# Reading the interface of a minibinder for an ApeA N-terminal domain-containing protein

The starting design is a three-helix minibinder of 64 residues, set against a largely helical surface of its target, an ApeA N-terminal domain-containing protein from Pseudomonadota.

Starting design: PNFGEPLSEEEIDEIFDLGYEVVKAGKIIKTEEEREAFFRALMNVKDEPKPARRLLELLREFRQ

Target: MDDLNDFYRNITFFKEYDGNSFIGRWLDYSEWNDFEYFKLEKSLLNIARMYSEKGELEQDILIGVMRIIELMMVSNWGRFEINDLDIYARYERFKYVLARLFFKEDIFLDEFDCQPKIKK

The two are predicted to dock like this:
Amino acid sequence: MDDLNDFYRNITFFKEYDGNSFIGRWLDYSEWNDFEYFKLEKSLLNIARMYSEKGELEQDILIGVMRIIELMMVSNWGRFEINDLDIYARYERFKYVLARLFFKEDIFLDEFDCQPKIKK
Amino acid sequence: PNFGEPLSEEEIDEIFDLGYEVVKAGKIIKTEEEREAFFRALMNVKDEPKPARRLLELLREFRQ
């Protein structure tokens, strides 16, 4: 199916934007939702594979990725600590997933022993 | 990660505007090597004492 839909659902300026997506819940409720996070992660890893195969990314994908990185840097991560989550582990995992988009070498996510909890 | 570093709404808006300009221009970052260097610099900002301010400074530098 269209694995990129879970990427587009997370970007506020796309028509696919969904307030129930990972970023939507982040912005509206200060919620880190693991279920939606893994949907986004899967789409980002698919984008990384496409980039590795084609050597370039579409402008819209790059702009969306830039917006996610900006939100990571400007957001107050202390809000997530009150939700009884290991937020440092989640931040590190998310950072390395995003880094995969731009590095050709393998980045081993399992070297960082941080697995988000799955929550429905 | 940022745990409550205060940014003004104007500074946050500037970050979003500059990020869009830098990526949208495309002509400033033309090669794969330049793209990797740009995003590598972004991903290293987390280790700075004030990552949101460092991000703004980095974006201003790349716009130049």
């Amino acid at each position: 199916m269209d694995d990129l839909n879970d990427f587009y659902r997370n970007i506020t300026f796309f028509k696919e934007y969904d307030g129930n997506s990972f970023i939507g819940r982040w912005l509206d409720y200060s919620e880190w939702n693991d279920f939606e996070y893994f949907k986004l992660e899967k789409s980002l890893l698919n984008i990384a594979r496409m980039y590795s195969e084609k050597g370039e990314l579409e402008q819209d994908i790059l702009i969306g990725v830039m917006r996610i990185i900006e939100l990571m840097m400007v957001s107050n991560w202390g809000r997530f600590e009150i939700n009884d989550l290991d937020i440092y582990a989640r931040y590190e995992r998310f950072k390395y997933v995003l880094a995969r988009l731009f590095f050709k070498e393998d980045i081993f996510l399992d070297e960082f022993d941080c697995q988000p909890k799955i929550k429905k | 990660p940022n745990f409550g570093e205060p940014l003004s709404e104007e500074e946050i808006d500037e970050i979003f505007d500059l990020g869009y300009e830098v990526v949208k221009a495309g002509k400033i970052i033309k090669t794969e090597e330049e793209r990797e260097a740009f995003f590598r610099a972004l991903m290293n900002v987390k280790d700075e004492p004030k990552p949101a301010r460092r991000l703004l400074e980095l974006l201003r530098e790349f716009r130049q």

Binder helix 1 lies along the target from Q59 to V74. Helix 2 covers a hydrophobic patch around target M66, I69 and F102, while helix 3 meets M66, E70, M73 and V74. The binder's N-terminal loop rests against target W77 and Y88.

All structures and binding changes here are computational predictions, not observations. Each variant is made from, and compared with, the best design so far, called the template.

## 1. F16K and L55V

What happens with lysine in helix 1 and a shorter side chain in helix 3?

Result: The variant ranks far lower. In the template, F16 lies against target R67, E70 and L71, and L55 against target E70 and M73. Either mutation could cost packing, but the variant has no reliable pose to inspect.

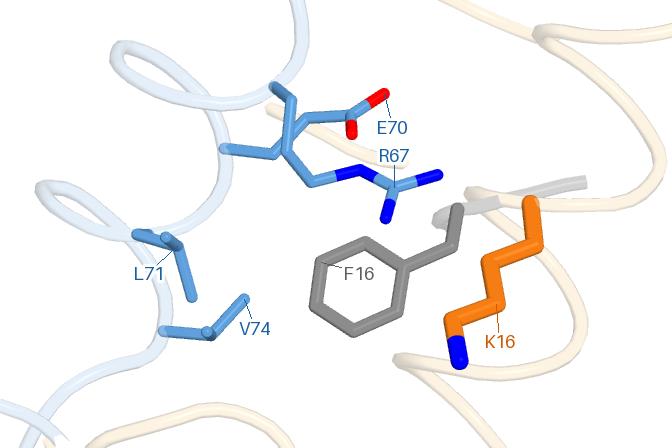
F16K overlaid on the template's pose near target R67, E70, L71 and V74, with the old side chain gray, the new orange and target residues blue. Each close-up shows one of several predicted models, with close polar atoms joined by dashes; the text follows the consensus of the predictions, so the two can differ.

## 2. I15K

Does a positive charge suit this helix 1 position?

Result: Predicted affinity is far lower. I15 contacts target E70 and V74. Lysine could in principle pair with the glutamate, but losing isoleucine's compact nonpolar surface seems to matter more.

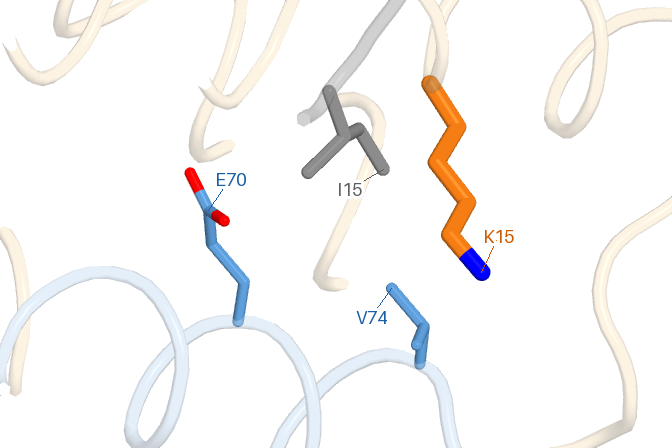
I15K overlaid on the template's pose, beside target E70 and V74.

## 3. P1V and F16D

How does an N-terminal valine fare alongside aspartate in helix 1?

Result: This pair is predicted to bind far worse. P1 normally rests on target W77, Y88 and Y91. F16D trades a ring for a negative charge near target E70, a plausible penalty that cannot be separated from P1V.

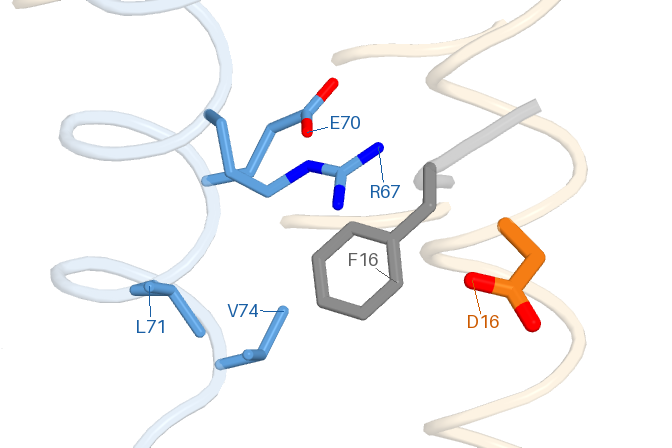
F16D overlaid on the template's pose, with target R67, E70, L71 and V74.

## 4. F38Y and V45D

What if helix 2 gains a hydroxyl and a carboxylate?

Result: It ranks far below the template. F38 sits on target M66, and V45 grazes target M73. Both mutations bring polar groups toward methionines, which may suit nonpolar partners better.

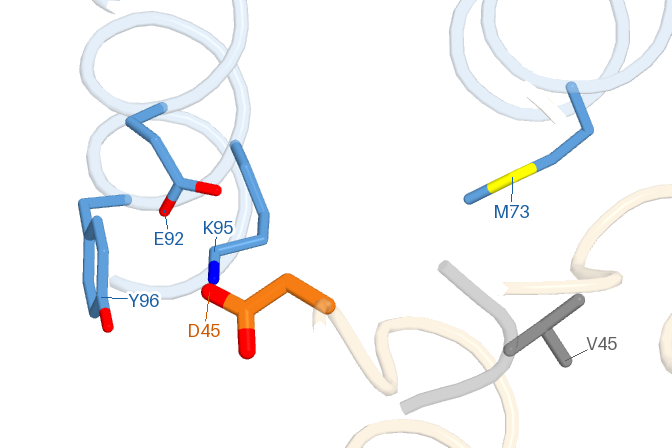
V45D overlaid on the template's pose, near target M73, E92, K95 and Y96.

## 5. V23L and E48N

What follows from enlarging a helix 1 valine and neutralizing a loop glutamate?

Result: Predicted affinity is much lower. V23 nestles among target L62, I63 and M66, whereas binder E48 has no lasting contact. Leucine may crowd the site, though the loop mutation could also contribute.

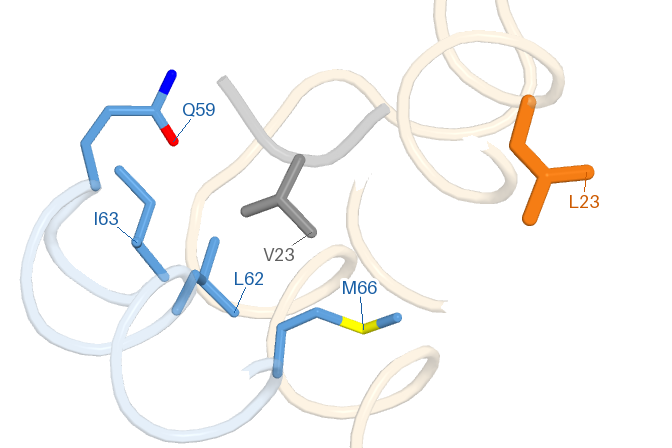
V23L overlaid on the template's pose, among target Q59, L62, I63 and M66.

## 6. L7V and F39Y

How do a smaller loop residue and a helix 2 tyrosine compare with the template?

Result: They rank far lower. L7 does not consistently touch the target, but F39 meets target M66, I69 and F102. Burying a hydroxyl there could be costly, although F39Y is not tested alone.

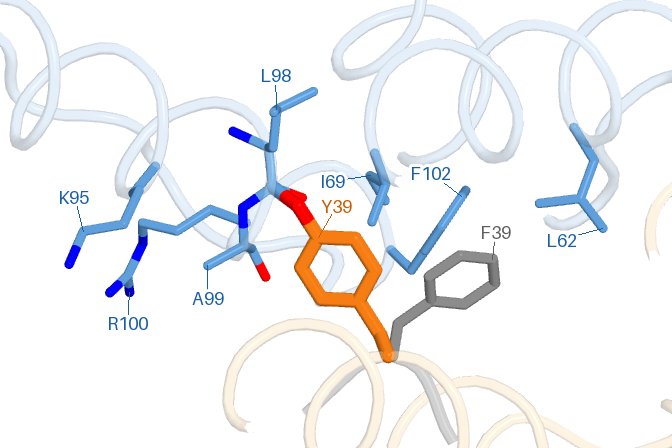
F39Y with target L62, I69, K95, L98, A99, R100 and F102.

## 7. G19V

What does a branched side chain do in place of this helix 1 glycine?

Result: The variant is predicted to bind far worse. G19 only brushes target M66 and E70. Valine branches next to the backbone and may not fit where the helices approach.

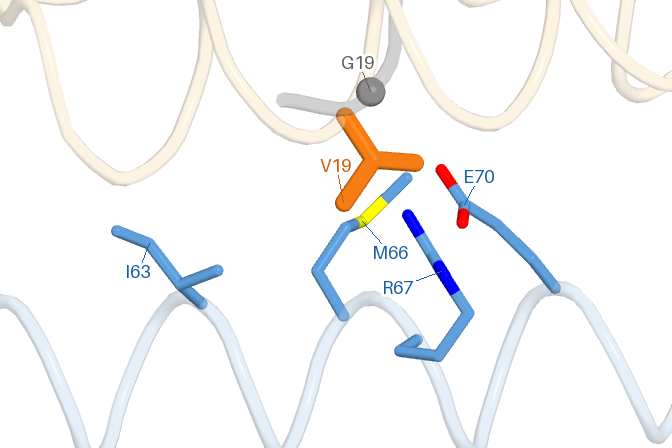
G19V overlaid on the template's pose, facing target I63, M66, R67 and E70.

## 8. I15H

Can histidine stand in for isoleucine in helix 1?

Result: It ranks lower, though the drop is smaller than with lysine. Both replacements are more polar than isoleucine, suggesting that its hydrophobic contact beside target V74 helps this template.

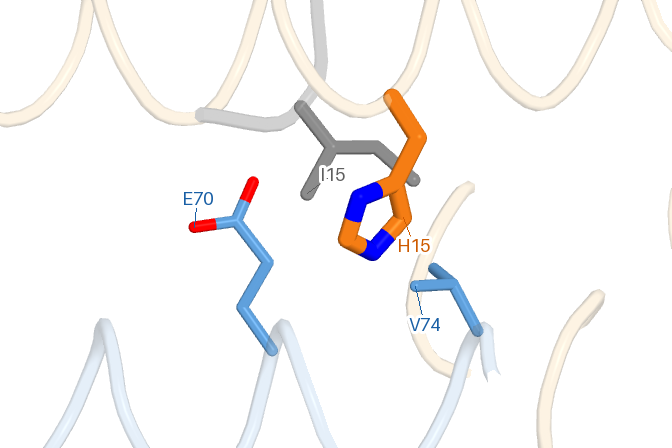
I15H beside target E70 and V74.

## 9. G4H

How does the N-terminal loop respond to histidine?

Result: Predicted affinity is lower. The backbone of G4 hydrogen-bonds to target N76, an arrangement that may depend on glycine's unusual conformational freedom.

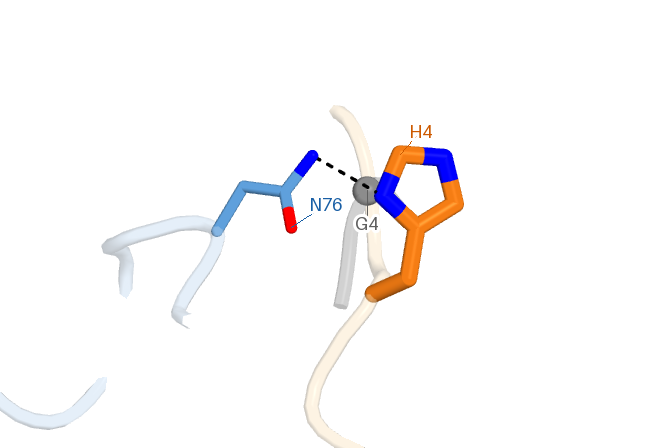
G4H beside target N76.

## 10. A52I

What comes of adding hydrophobic bulk to helix 3?

Result: The variant ranks far lower. A52 already touches target V74 with just a methyl side chain, so isoleucine probably has too little room.

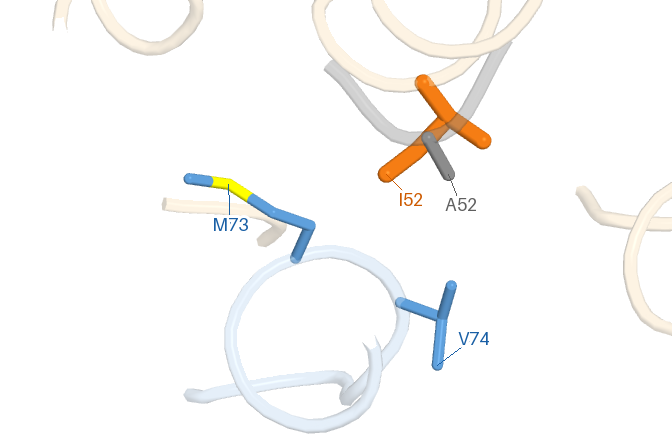
A52I next to target M73 and V74.

## 11. I15R and F16L

What if these helix 1 neighbors become arginine and leucine?

Result: Binding is predicted to be much worse. The original pair covers target R67, E70, L71 and V74. Leucine stays hydrophobic but lacks the ring, and arginine adds charge, so either might disturb the packing.

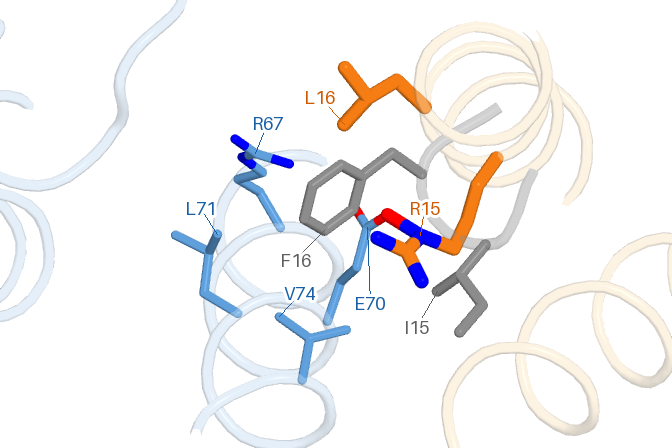
F16L and I15R with target R67, E70, L71 and V74.

## 12. M43E

Does glutamate suit this part of helix 2?

Result: Predicted affinity is far lower. M43 lies against target I69 and K95. A salt bridge to the lysine is conceivable, but the cost of burying a carboxylate beside the isoleucine likely dominates.

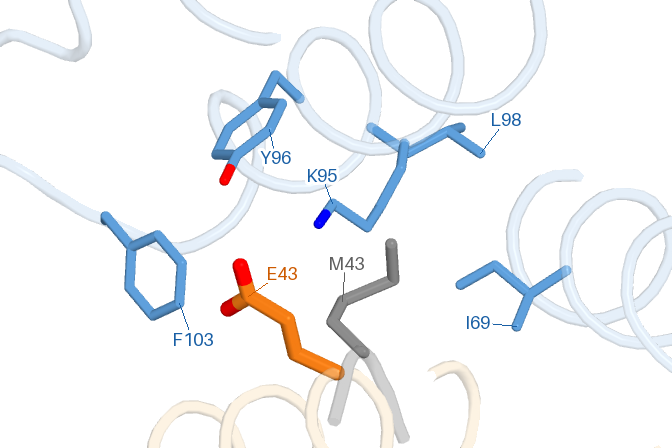
M43E overlaid on the template's pose, near target I69, K95, Y96, L98 and F103.

## 13. F16H and A52L

How does a polar ring in helix 1 combine with leucine in helix 3?

Result: The combination ranks far lower. Histidine may pack less well by target L71, and leucine may crowd target V74, as proposed for A52I. With no dependable pose, the cause stays open.

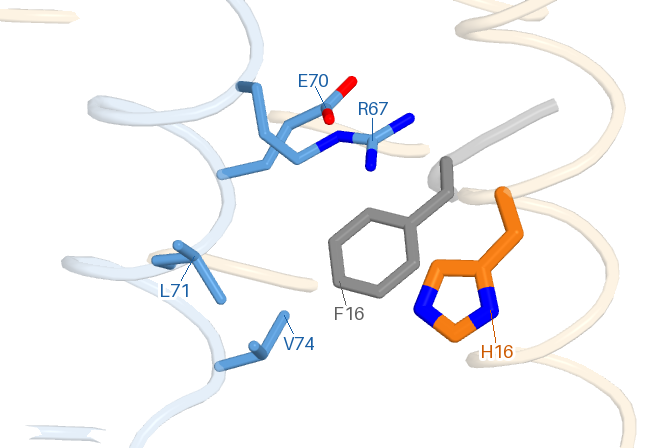
F16H overlaid on the template's pose, with target R67, E70, L71 and V74.

## 14. G19N

What happens when the helix 1 glycine becomes asparagine?

Result: It ranks about the same, and the template is kept. N19 settles against target M66 as the pose shifts. Binder F16 trades target R67 for I69, and binder Y20 trades target I63 for F13. Binder I15 leaves target E70, while binder D13 brings a like charge near it. Gains and losses may cancel, with asparagine perhaps tolerated because it branches farther out than valine.

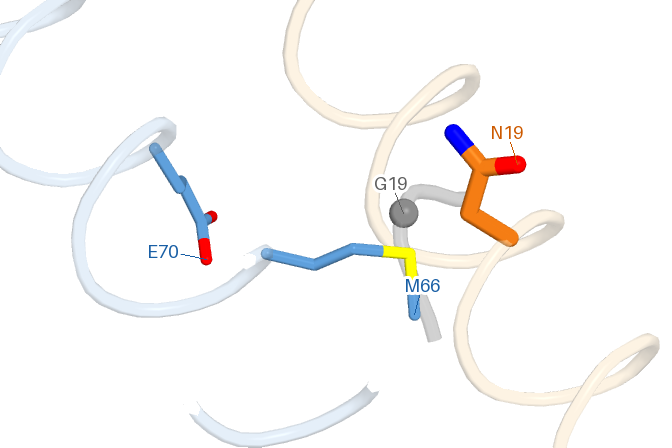
G19N facing target M66 and E70.

## 15. E32D

Does shortening a helix 2 glutamate by one carbon matter?

Result: The variant is predicted to bind worse. E32 only skims target Y51 and K104, and these contacts do not explain the drop.

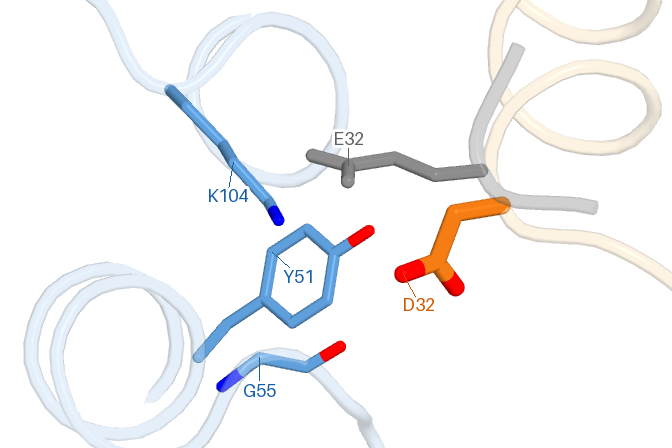
E32D near target Y51, G55 and K104.

## 16. E32M and E36L

What if two helix 2 glutamates turn hydrophobic?

Result: The variant ranks lower. E36 leans on target F102, and binder E32 lies at the interface's edge. Nonpolar replacements look reasonable near an aromatic ring, so the cause is unclear.

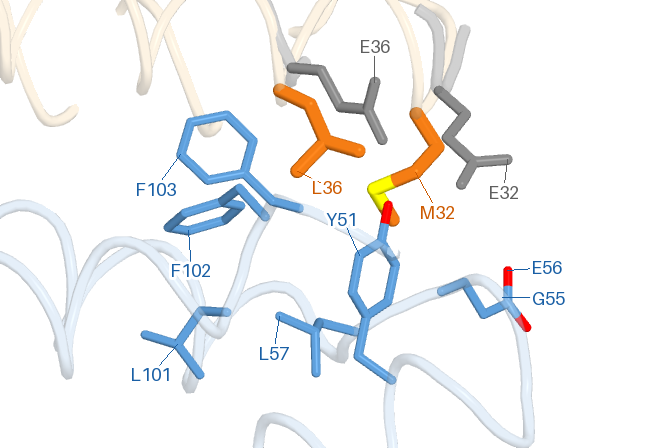
E32M and E36L overlaid on the template's pose, near target Y51, G55, F102 and F103.

## 17. I29V and R35I

How does a smaller loop residue fare with isoleucine replacing a helix 2 arginine?

Result: Predicted affinity is far higher, and both mutations enter the template. R35 hydrogen-bonds to target Y51 and touches F102. I35 gives up that bond but fits against target Y51, L62 and F102. Binder V29 grazes target L62, where I29 has no steady contact.

Elsewhere, binder Y20 reaches target F13, binder E32 meets target G55, and the backbone of binder V23 bonds to target Q59. Binder K46 loses target Y91 and its salt bridge to E92. A better hydrophobic match at position 35 is plausible, but neither mutation is tested alone.

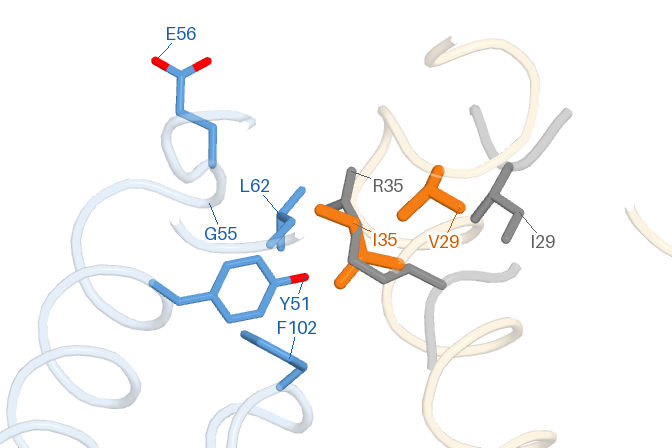
R35I and I29V with target Y51, G55, E56, L62 and F102.

## 18. F38G

What follows from removing this helix 2 side chain?

Result: The variant ranks far below the new template. Glycine cannot replace the ring's contact with target M66, and it may also destabilize the helix.

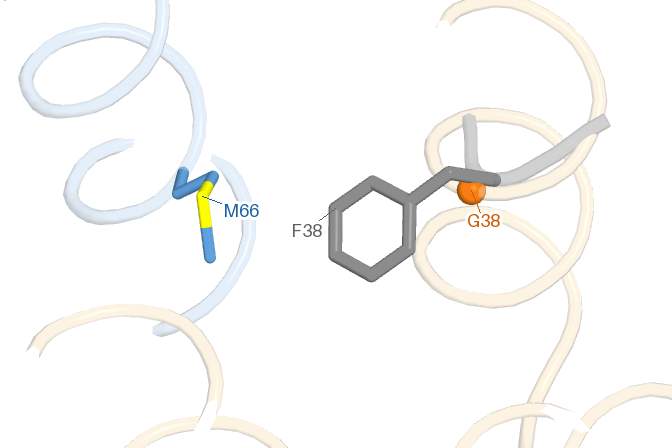
F38G beside target M66.

## 19. M43I

How does a branched hydrophobic residue compare with methionine in helix 2?

Result: It is predicted to bind better and becomes the template. In the previous template, M43 contacts target I69, M72, L98 and A99. I43 exchanges target M72 for K95 and keeps the rest. Together with M43E, this suggests a preference for a nonpolar side chain.

The pose also shifts, which may contribute. Binder Y20 gains target M66 and a hydrogen bond to the R67 backbone. Binder F16 moves from target R67 and L71 toward I69, and binder I15 leaves target E70.

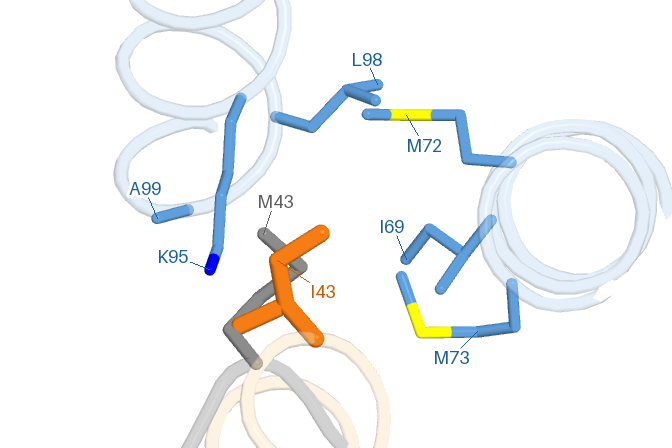
M43I among target I69, M72, M73, K95, L98 and A99.

## What this target wants from a binder

The best design carries I29V, R35I and M43I. It ranks far higher than the start and has a confidently predicted interface.

Final design: PNFGEPLSEEEIDEIFDLGYEVVKAGKIVKTEEEIEAFFRALINVKDEPKPARRLLELLREFRQ

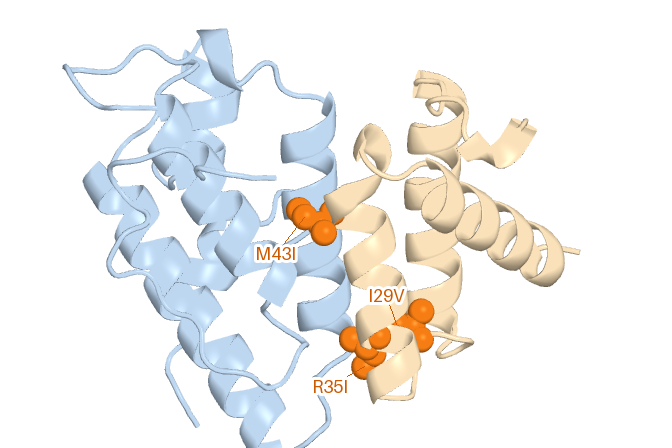
The final complex, with the target pale blue, the binder pale orange and the I29V, R35I and M43I side chains as orange spheres.

The predictions favor a hydrophobic face centered on target M66, which binder F16, Y20, V23, F38, F39 and L42 all touch. Isoleucines extend that face: binder I35, introduced with V29, meets target Y51 and F102, and binder I43 meets target I69, K95, L98 and A99.

Polar contacts surround it. The backbones of binder V23 and K24 bond to target Q59, and binder Y20 bonds to target R67 and E70. Binder E32 and D47 form salt bridges with target K104 and K95, respectively.

The predictions also favor retaining phenylalanine at binder positions 16, 38 and 39 and valine at 23, although only position 38 is tested alone. In the starting pose they disfavor polar residues at 15, bulk at 52 and histidine at 4, though these positions lie outside the final design's main contacts. They also weigh against valine at 19, aspartate at 32 and a negative charge at 43.